Shaping a minibinder for a thioesterase domain

The target is a thioesterase domain-containing protein from Methanomicrobia, and the sequence used here may cover just one domain of it.

Target sequence: MGYLEEIKARGRDANPFMKHMGIEVESFGGGHCQLSTTVGPSMLNGQGWLQGGLYVALCDEAMALALYTAIKEGELIATISESTDYLRGVRAGRVVATGLVRRSGRRVAFTEGCLHEGSADGPLLSQTRASFLIIRQKDL

Starting binder, 82 residues: SRESRLFRLFVEFFLEELEEEDLSGYSEEDAEFIRRAIPYLRRVLESGEVPENREQIREITRRYSEILEEYGPDGVRIDRRH

The predicted pose of the binder on its target:
């Protein structure tokens, strides 16, 4: 059973990182994805702000799931590069990570991930741009 | 290393797809950026100097990602306001 089918059936329980981080899968399909979680004490850096790596990790999960909805069954992806602009800190409460496929070619893809405070329409906390290889199972 | 091979493979496919891209929907500035990136990436691949050019390739990739933000999936520029 593929990753999309596992996510449809079990939500965050299909993904160990999502389960560990309390990530909820809000929606996905057509090259889009929306995830949410609540920022809690275990996610903060030594100064009490959401740890910078977690902005990236949340957006990466959203971008990856979005990309899986846009590629062919049986294909896998490998992250090549991610670049993040950090725009606003957050200390607590709900955050929403959105993933969007900007371009999905035969073998390469480009995505955008955004982290928002409260809701997808809330203040933008960070923006990540990423590039991926699309890997056919036979090429492994 | 396996990581080096994946990055080179990405550059090979990225170049191939840029060469096939229809630029007619881009602004002249964005299209010119893409046109200039192609011979640079080709030269780097032909010379075998991908690792030595990693930072410039990453900058090209980043700029391309920024360009894609300005256009919809059909290549039509997104109206961001005036």
């Amino acid at each position: 059973m593929g990753y999309l089918e596992e996510i449809k059936a079990r939500g965050r329980d299909a993904n160990p990182f999502m389960k560990h981080m309390g990530i909820e899968v809000e929606s996905f399909g057509g090259g889009h994805c929306q995830l949410s979680t609540t920022v809690g004490p275990s996610m903060l850096n030594g100064q009490g702000w959401l740890q910078g790596g977690l902005y990236v990790a949340l957006c990466d999960e959203a971008m990856a799931l979005a990309l899986y909805t846009a590629i062919k069954e049986g294909e896998l992806i490998a992250t090549i590069s991610e670049s993040t602009d950090y725009l606003r800190g957050v200390r607590a409460g709900r955050v929403v990570a959105t993933g969007l496929v900007r371009r999905s070619g035969r073998r390469v893809a480009f995505t955008e991930g955004c982290l928002h405070e409260g809701s997808a329409d809330g203040p933008l906390l960070s923006q990540t741009r990423a590039s991926f290889l699309i890997i056919r199972q036979k090429d492994l | 290393s396996r990581e080096s091979r994946l990055f080179r493979l990405f550059v090979e496919f990225f170049l191939e797809e840029l060469e096939e891209e229809d630029l007619s929907g881009y602004s002249e500035e964005d299209a010119e950026f893409i046109r200039r990136a192609i011979p640079y990436l080709r030269r780097v691949l032909e010379s075998g100097e991908v690792p030595e050019n990693r930072e410039q390739i990453r900058e090209i990739t980043r700029r391309y990602s920024e360009i894609l933000e300005e256009y919809g999936p059909d290549g039509v520029r997104i109206d961001r306001r005036h």

The site lies mostly on the target's strands. It offers a hydrophobic patch made of Ile80, Val108, Phe110 and Leu133, bordered by Arg102, Arg103, Arg129 and Glu112, with Arg106 and Arg107 on a nearby loop. The binder meets it mainly with its first and third helices.

Each variant applies one or more swaps to the running best, initially the starting binder, and is compared with it. All structures and outcomes here reflect how a prediction model sees the interface, and none was measured in a lab.

F14V+E21D+E69Q underperforms badly in silico. The binder's Phe14 rests against the target's Phe110, which the smaller valine only grazes. Asp21 keeps the salt bridge to the target's Arg103, while Gln69 trades a salt bridge with the target's Arg129 for a hydrogen bond. The binder's Phe10 also loses touch with Phe110, so thinner cover of that ring is one possible cause.

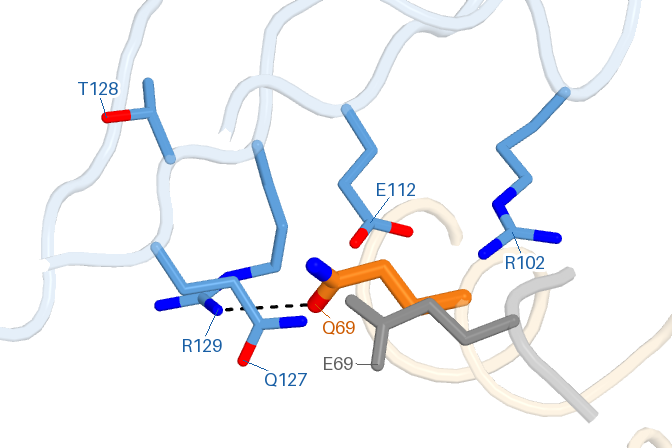
E69Q near the target's Glu112, Gln127 and Arg129, with the old side chain in gray, the new one in orange and target residues in blue. These views use one predicted model apiece and draw its polar contacts as dashes; some don't hold up in repeat predictions, and the text doesn't count them.

E21I+L68M+E69A is a far poorer predicted binder. Isoleucine in the binder's loop cannot replace Glu21's salt bridge to the target's Arg103. On the third helix, Met68 keeps contact with Arg103 but lets go of the target's Arg102 and Phe110, and Ala69 is too short to do much with the target's Arg129. These losses arrive together, so their shares are unknown.

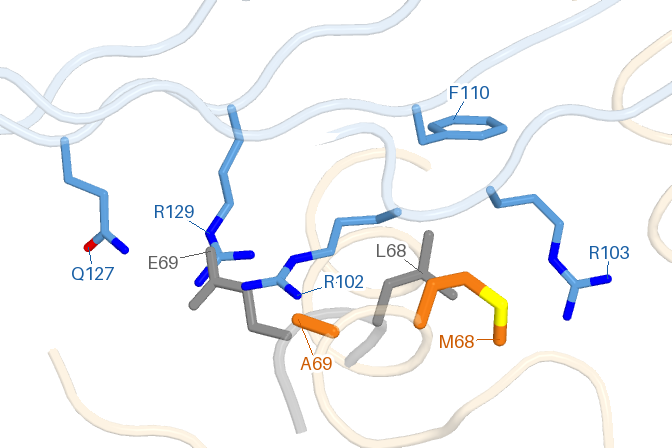
E69A and L68M with the target's Arg102, Arg103, Phe110 and Arg129.

E66I makes no real difference in silico. Glutamate and isoleucine at this third-helix position both lie against the target's Arg129. The glutamate forms no salt bridge there, which may be why its charge is dispensable. The starting binder remains the running best.

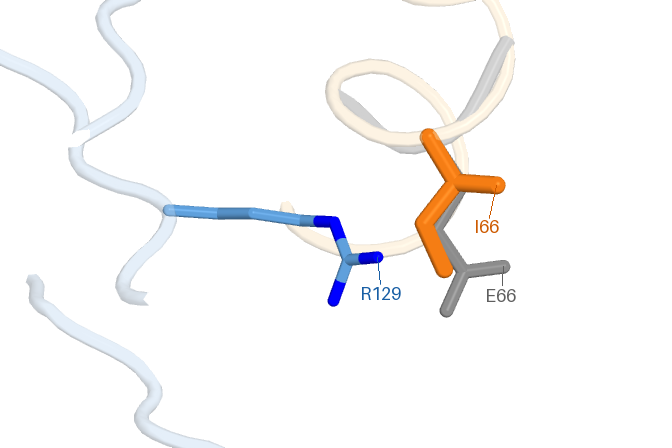
E66I beside the target's Arg129.

With F10Y+F13Q+Y26Q, the predicted effect is negative. The binder's Phe10 sits among the target's Ile80, Val108, Phe110 and Ser131, and tyrosine, with its added hydroxyl, loses the Phe110 contact. Gln13 still reaches the target's Arg107 but no longer Leu133, and Gln26 drops a hydrogen bond from the binder's loop to the target's Arg103. The pose shifts too, making the cause hard to place.

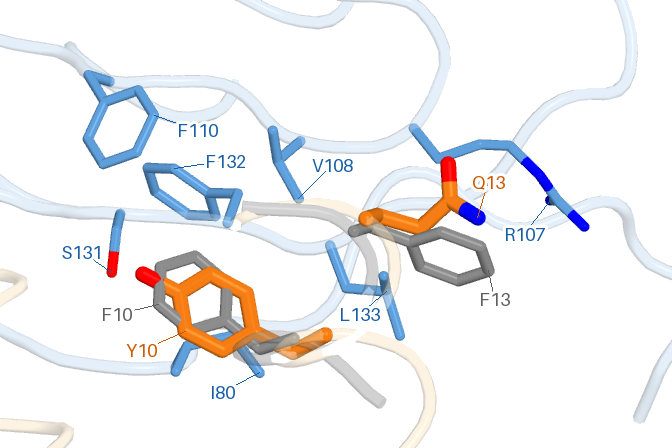
F10Y and F13Q with the target's Ile80, Arg107, Val108, Phe110 and Leu133.

S65W is much less likely to bind, by the model. Ser65, on the binder's third helix, touches just the target's Arg129. Tryptophan spreads over the target's Arg102, Phe110, Thr111 and Glu112 as well, and hydrogen bonds to its backbone, while the binder's Glu66 comes off Arg129. The large ring may keep the helix from seating properly. Adding contacts does not guarantee a better predicted interface.

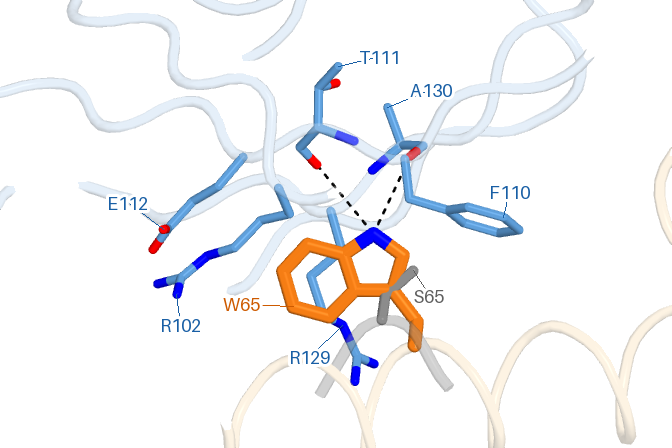
S65W among the target's Arg102, Phe110, Thr111, Glu112 and Arg129.

F13G outperforms the starting binder in silico and becomes the running best. Phe13, on the first helix, leans on the target's Arg107 and Leu133, whereas glycine hardly meets the target. With the ring gone, the binder's Glu12 and Glu16 form salt bridges to Arg107, and its Leu9 reaches Leu133. Glycine usually costs a helix some stability, but here the space it frees seems to let its neighbors make better contacts.

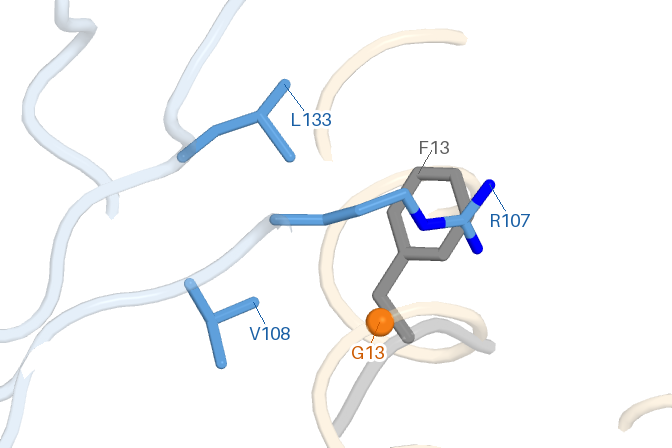
F13G next to the target's Arg107, Val108 and Leu133.

For E16L+T61Q+L68P, the predicted effect is strongly negative. Leu16 gives up the binder's salt bridges from that position to the target's Arg106 and Arg107. Gln61 adds hydrogen bonds to the target's Ser81 and Ser131, but Pro68 surrenders nearly all of leucine's contact with the target's Arg102, Arg103 and Phe110. Proline also lacks the backbone NH that a helix relies on, which may contribute to the shifted pose.

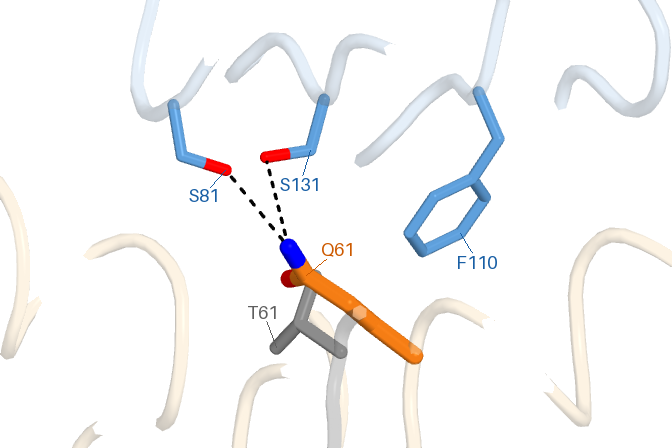
T61Q with the target's Ser81, Phe110 and Ser131.

F10L+E21M+S65I falls far behind the running best in silico. The binder's Leu10 keeps the target's Ile80 and Val108 but misses Phe110 and Ser131, and Met21 has no charge to pair with the target's Arg103. The branched Ile65 reaches Phe110, while the binder's Leu68 loses both Phe110 and Arg103 and its Tyr64 stops hydrogen bonding to Arg103. The weakened grip around those two target residues is a plausible explanation.

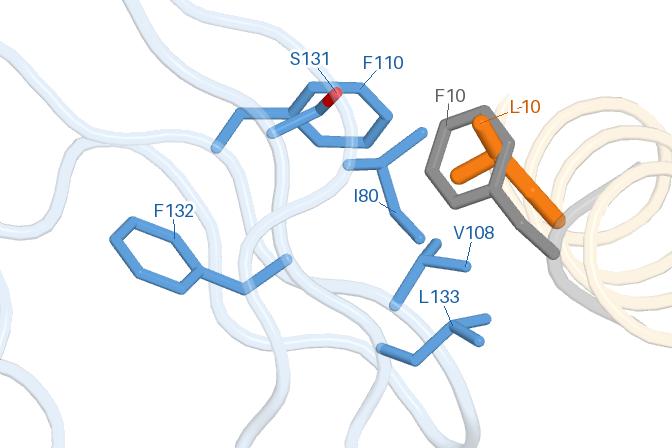
F10L against the target's Ile80, Val108, Phe110 and Ser131.

E69L leaves predicted binding about where it was, and is not kept. The binder's Glu69 has a salt bridge to the target's Arg129 and a hydrogen bond to Gln127, but it also sits near the like charge of the target's Glu112. Leucine simply nestles against Glu112 and Arg129. Relief from repulsion may offset the lost polar bonds.

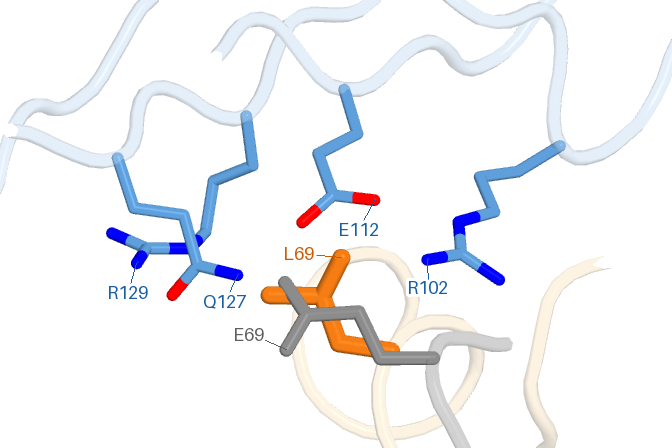
E69L with the target's Glu112, Gln127 and Arg129.

The predicted effect of E20D is neutral. Glu20, on the binder's first helix, forms a salt bridge with the target's Arg106, and the shorter aspartate makes no lasting contact. That bridge appears to add little.

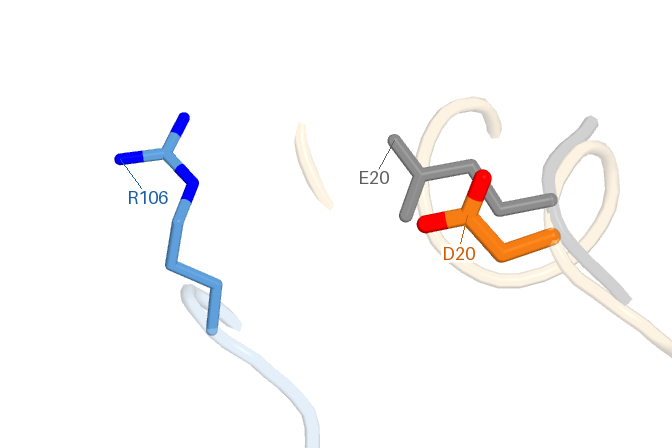
E20D near the target's Arg106.

E20K performs about the same as the running best in silico. Lysine reverses the charge and likewise stays clear of the target, perhaps because this position has room to turn toward solvent. The binder's Glu20 stays.

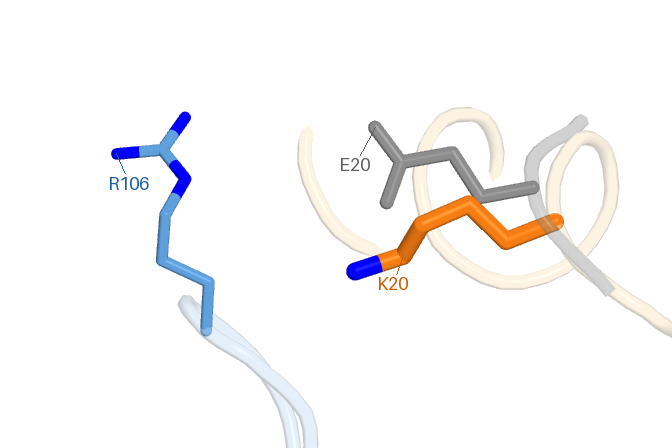
E20K near the target's Arg106.

By the model, L9F+F10L+E69P is far less likely to bind. The binder's Phe9 extends from the target's Leu133 to Arg107 and Asp139, while Leu10 leaves the target's Val108, Phe110 and Ser131. Pro69 loses the bonds to the target's Gln127 and Arg129, and the pose moves. Since leucine at 69 gives up those same bonds at no clear cost, helix distortion by proline or the changes on the first helix are likelier causes.

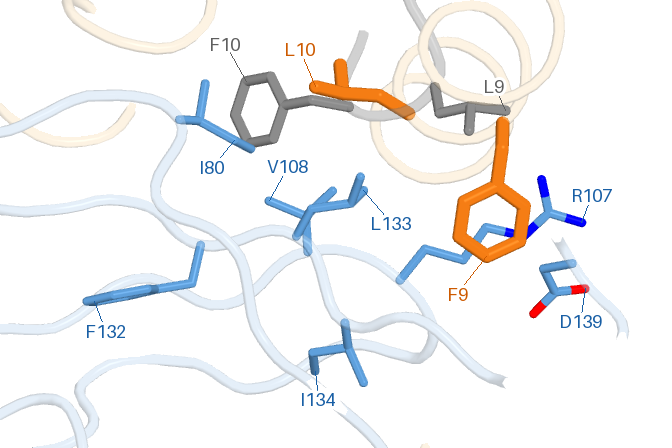
F10L and L9F with the target's Ile80, Arg107, Val108, Leu133 and Asp139.

G13E is a poorer predicted binder. A glutamate beside the target's Arg107 might seem a natural match, yet it touches the arginine without forming a salt bridge, and the binder's Glu12 and Glu16 lose theirs. Like the original phenylalanine, a sizable side chain here seems to obstruct those pairings.

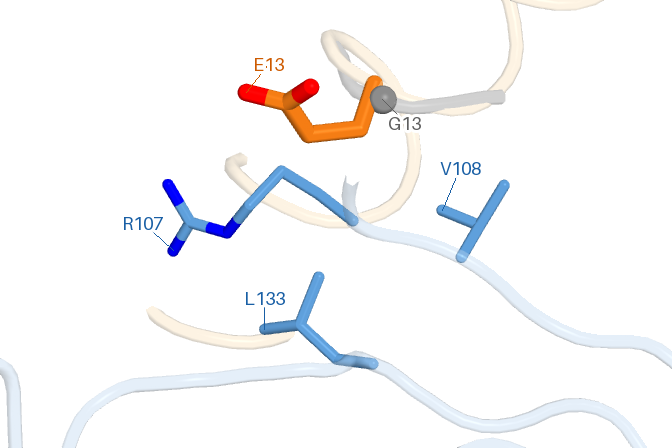
G13E beside the target's Arg107, Val108 and Leu133.

E17A+E21Q+S65P underperforms by a wide margin in silico. The model cannot place this binder with any confidence, so its new contacts are unknown. The swaps remove the binder's Glu17 side chain from beside the target's Gly105, neutralize the Glu21 that pairs with the target's Arg103, and put proline in the third helix. Any of them could contribute.

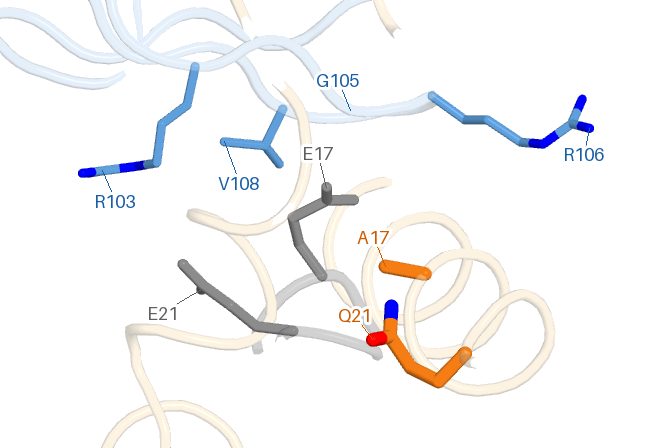
E17A and E21Q with the target's Arg103, Gly105, Arg106 and Val108.

E12K has a negative predicted effect. On the binder's first helix, a salt bridge to the target's Arg107 gives way to two positive charges close together. Unlike the lysine at position 20, this one stays near its arginine, so repulsion and the lost bridge are a likely explanation.

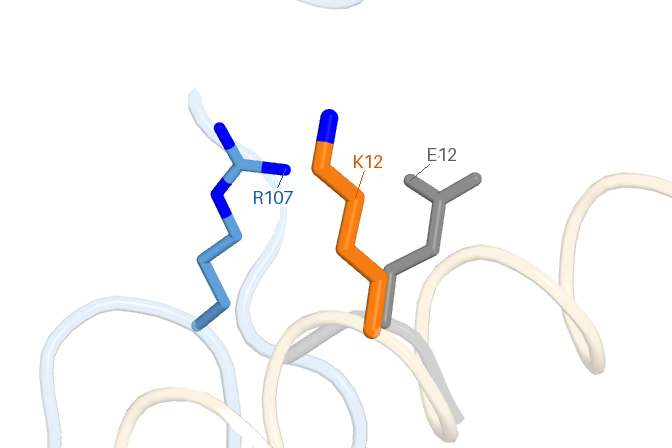
E12K next to the target's Arg107.

L9E+Y64F+E66I is a better predicted binder and takes over as the running best, with Gly13 retained. The binder's Glu9 touches the target's Leu133 as leucine did. Phe64 stays against the target's Phe110 but loses tyrosine's hydrogen bond to Arg103, and Ile66 keeps the contact with the target's Arg129. These contacts do not explain the gain. E66I alone was neutral in the starting binder, and the other two swaps are not separated, so the credit belongs to the set.

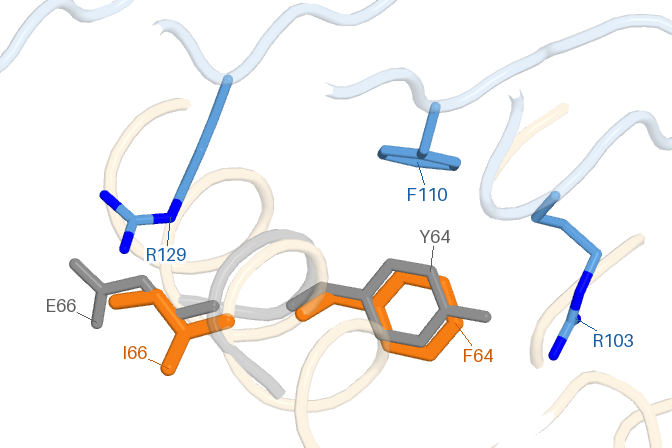
Y64F and E66I with the target's Arg103, Phe110 and Arg129.

S65N is about as likely to bind as the running best, by the model, and is not adopted. In place of serine's contact with the target's Arg129, asparagine touches the target's Phe110 and hydrogen bonds to the backbone of its Ala130. A modest polar side chain apparently fits where tryptophan does not.

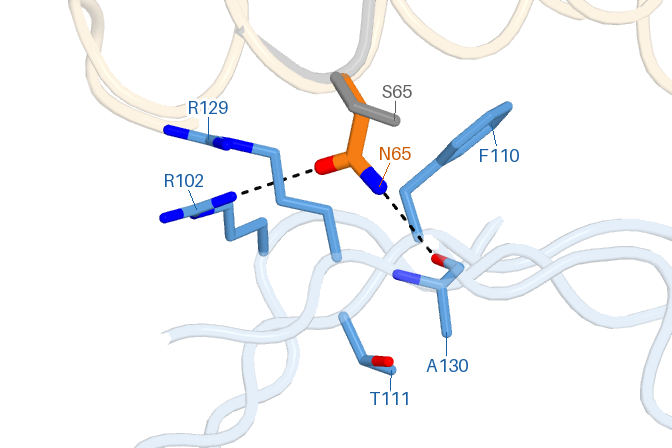
S65N with the target's Phe110, Arg129 and Ala130.

The best design overall is L9E+F13G+Y64F+E66I, which outperforms the start in silico and has a confidently predicted interface.

Final binder: SRESRLFREFVEGFLEELEEEDLSGYSEEDAEFIRRAIPYLRRVLESGEVPENREQIREITRRFSIILEEYGPDGVRIDRRH

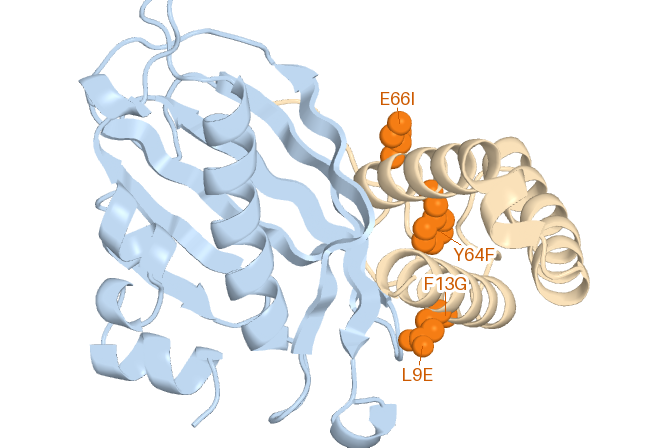
The whole final complex, with the target in pale blue, the binder in pale orange and the side chains that differ from the start as orange spheres.

For this target, the predictions favor a hydrophobic center with acidic side chains around it. The binder's Phe10 fills the patch formed by the target's Ile80, Val108 and Phe110, with the binder's Phe7 on Ile80 and its Phe14, Thr61, Phe64 and Leu68 gathered around Phe110. Every variant that replaces Phe10, Phe14 or Leu68 underperforms in silico. None of those swaps is made alone, so keeping these large nonpolar residues is a cautious inference.

At the rim, the binder's Glu12 pairs with the target's Arg107, Glu16 with Arg106, and Glu17 and Glu21 with Arg103. The case for a negative charge is most direct at position 12. Every variant that changes Glu21 is a far poorer predicted binder, though always with other swaps alongside. The predictions also favor glycine at binder position 13, apparently to leave room around Arg107, and a small polar residue such as serine or asparagine at 65.

The binder has more freedom at position 20, which accepts either charge, and at 66 and 69, which tolerate isoleucine and leucine respectively beside the target's Arg129. The predictions argue against a positive charge at 12, a sizable side chain at 13, great bulk at 65 and, less directly, proline in the third helix.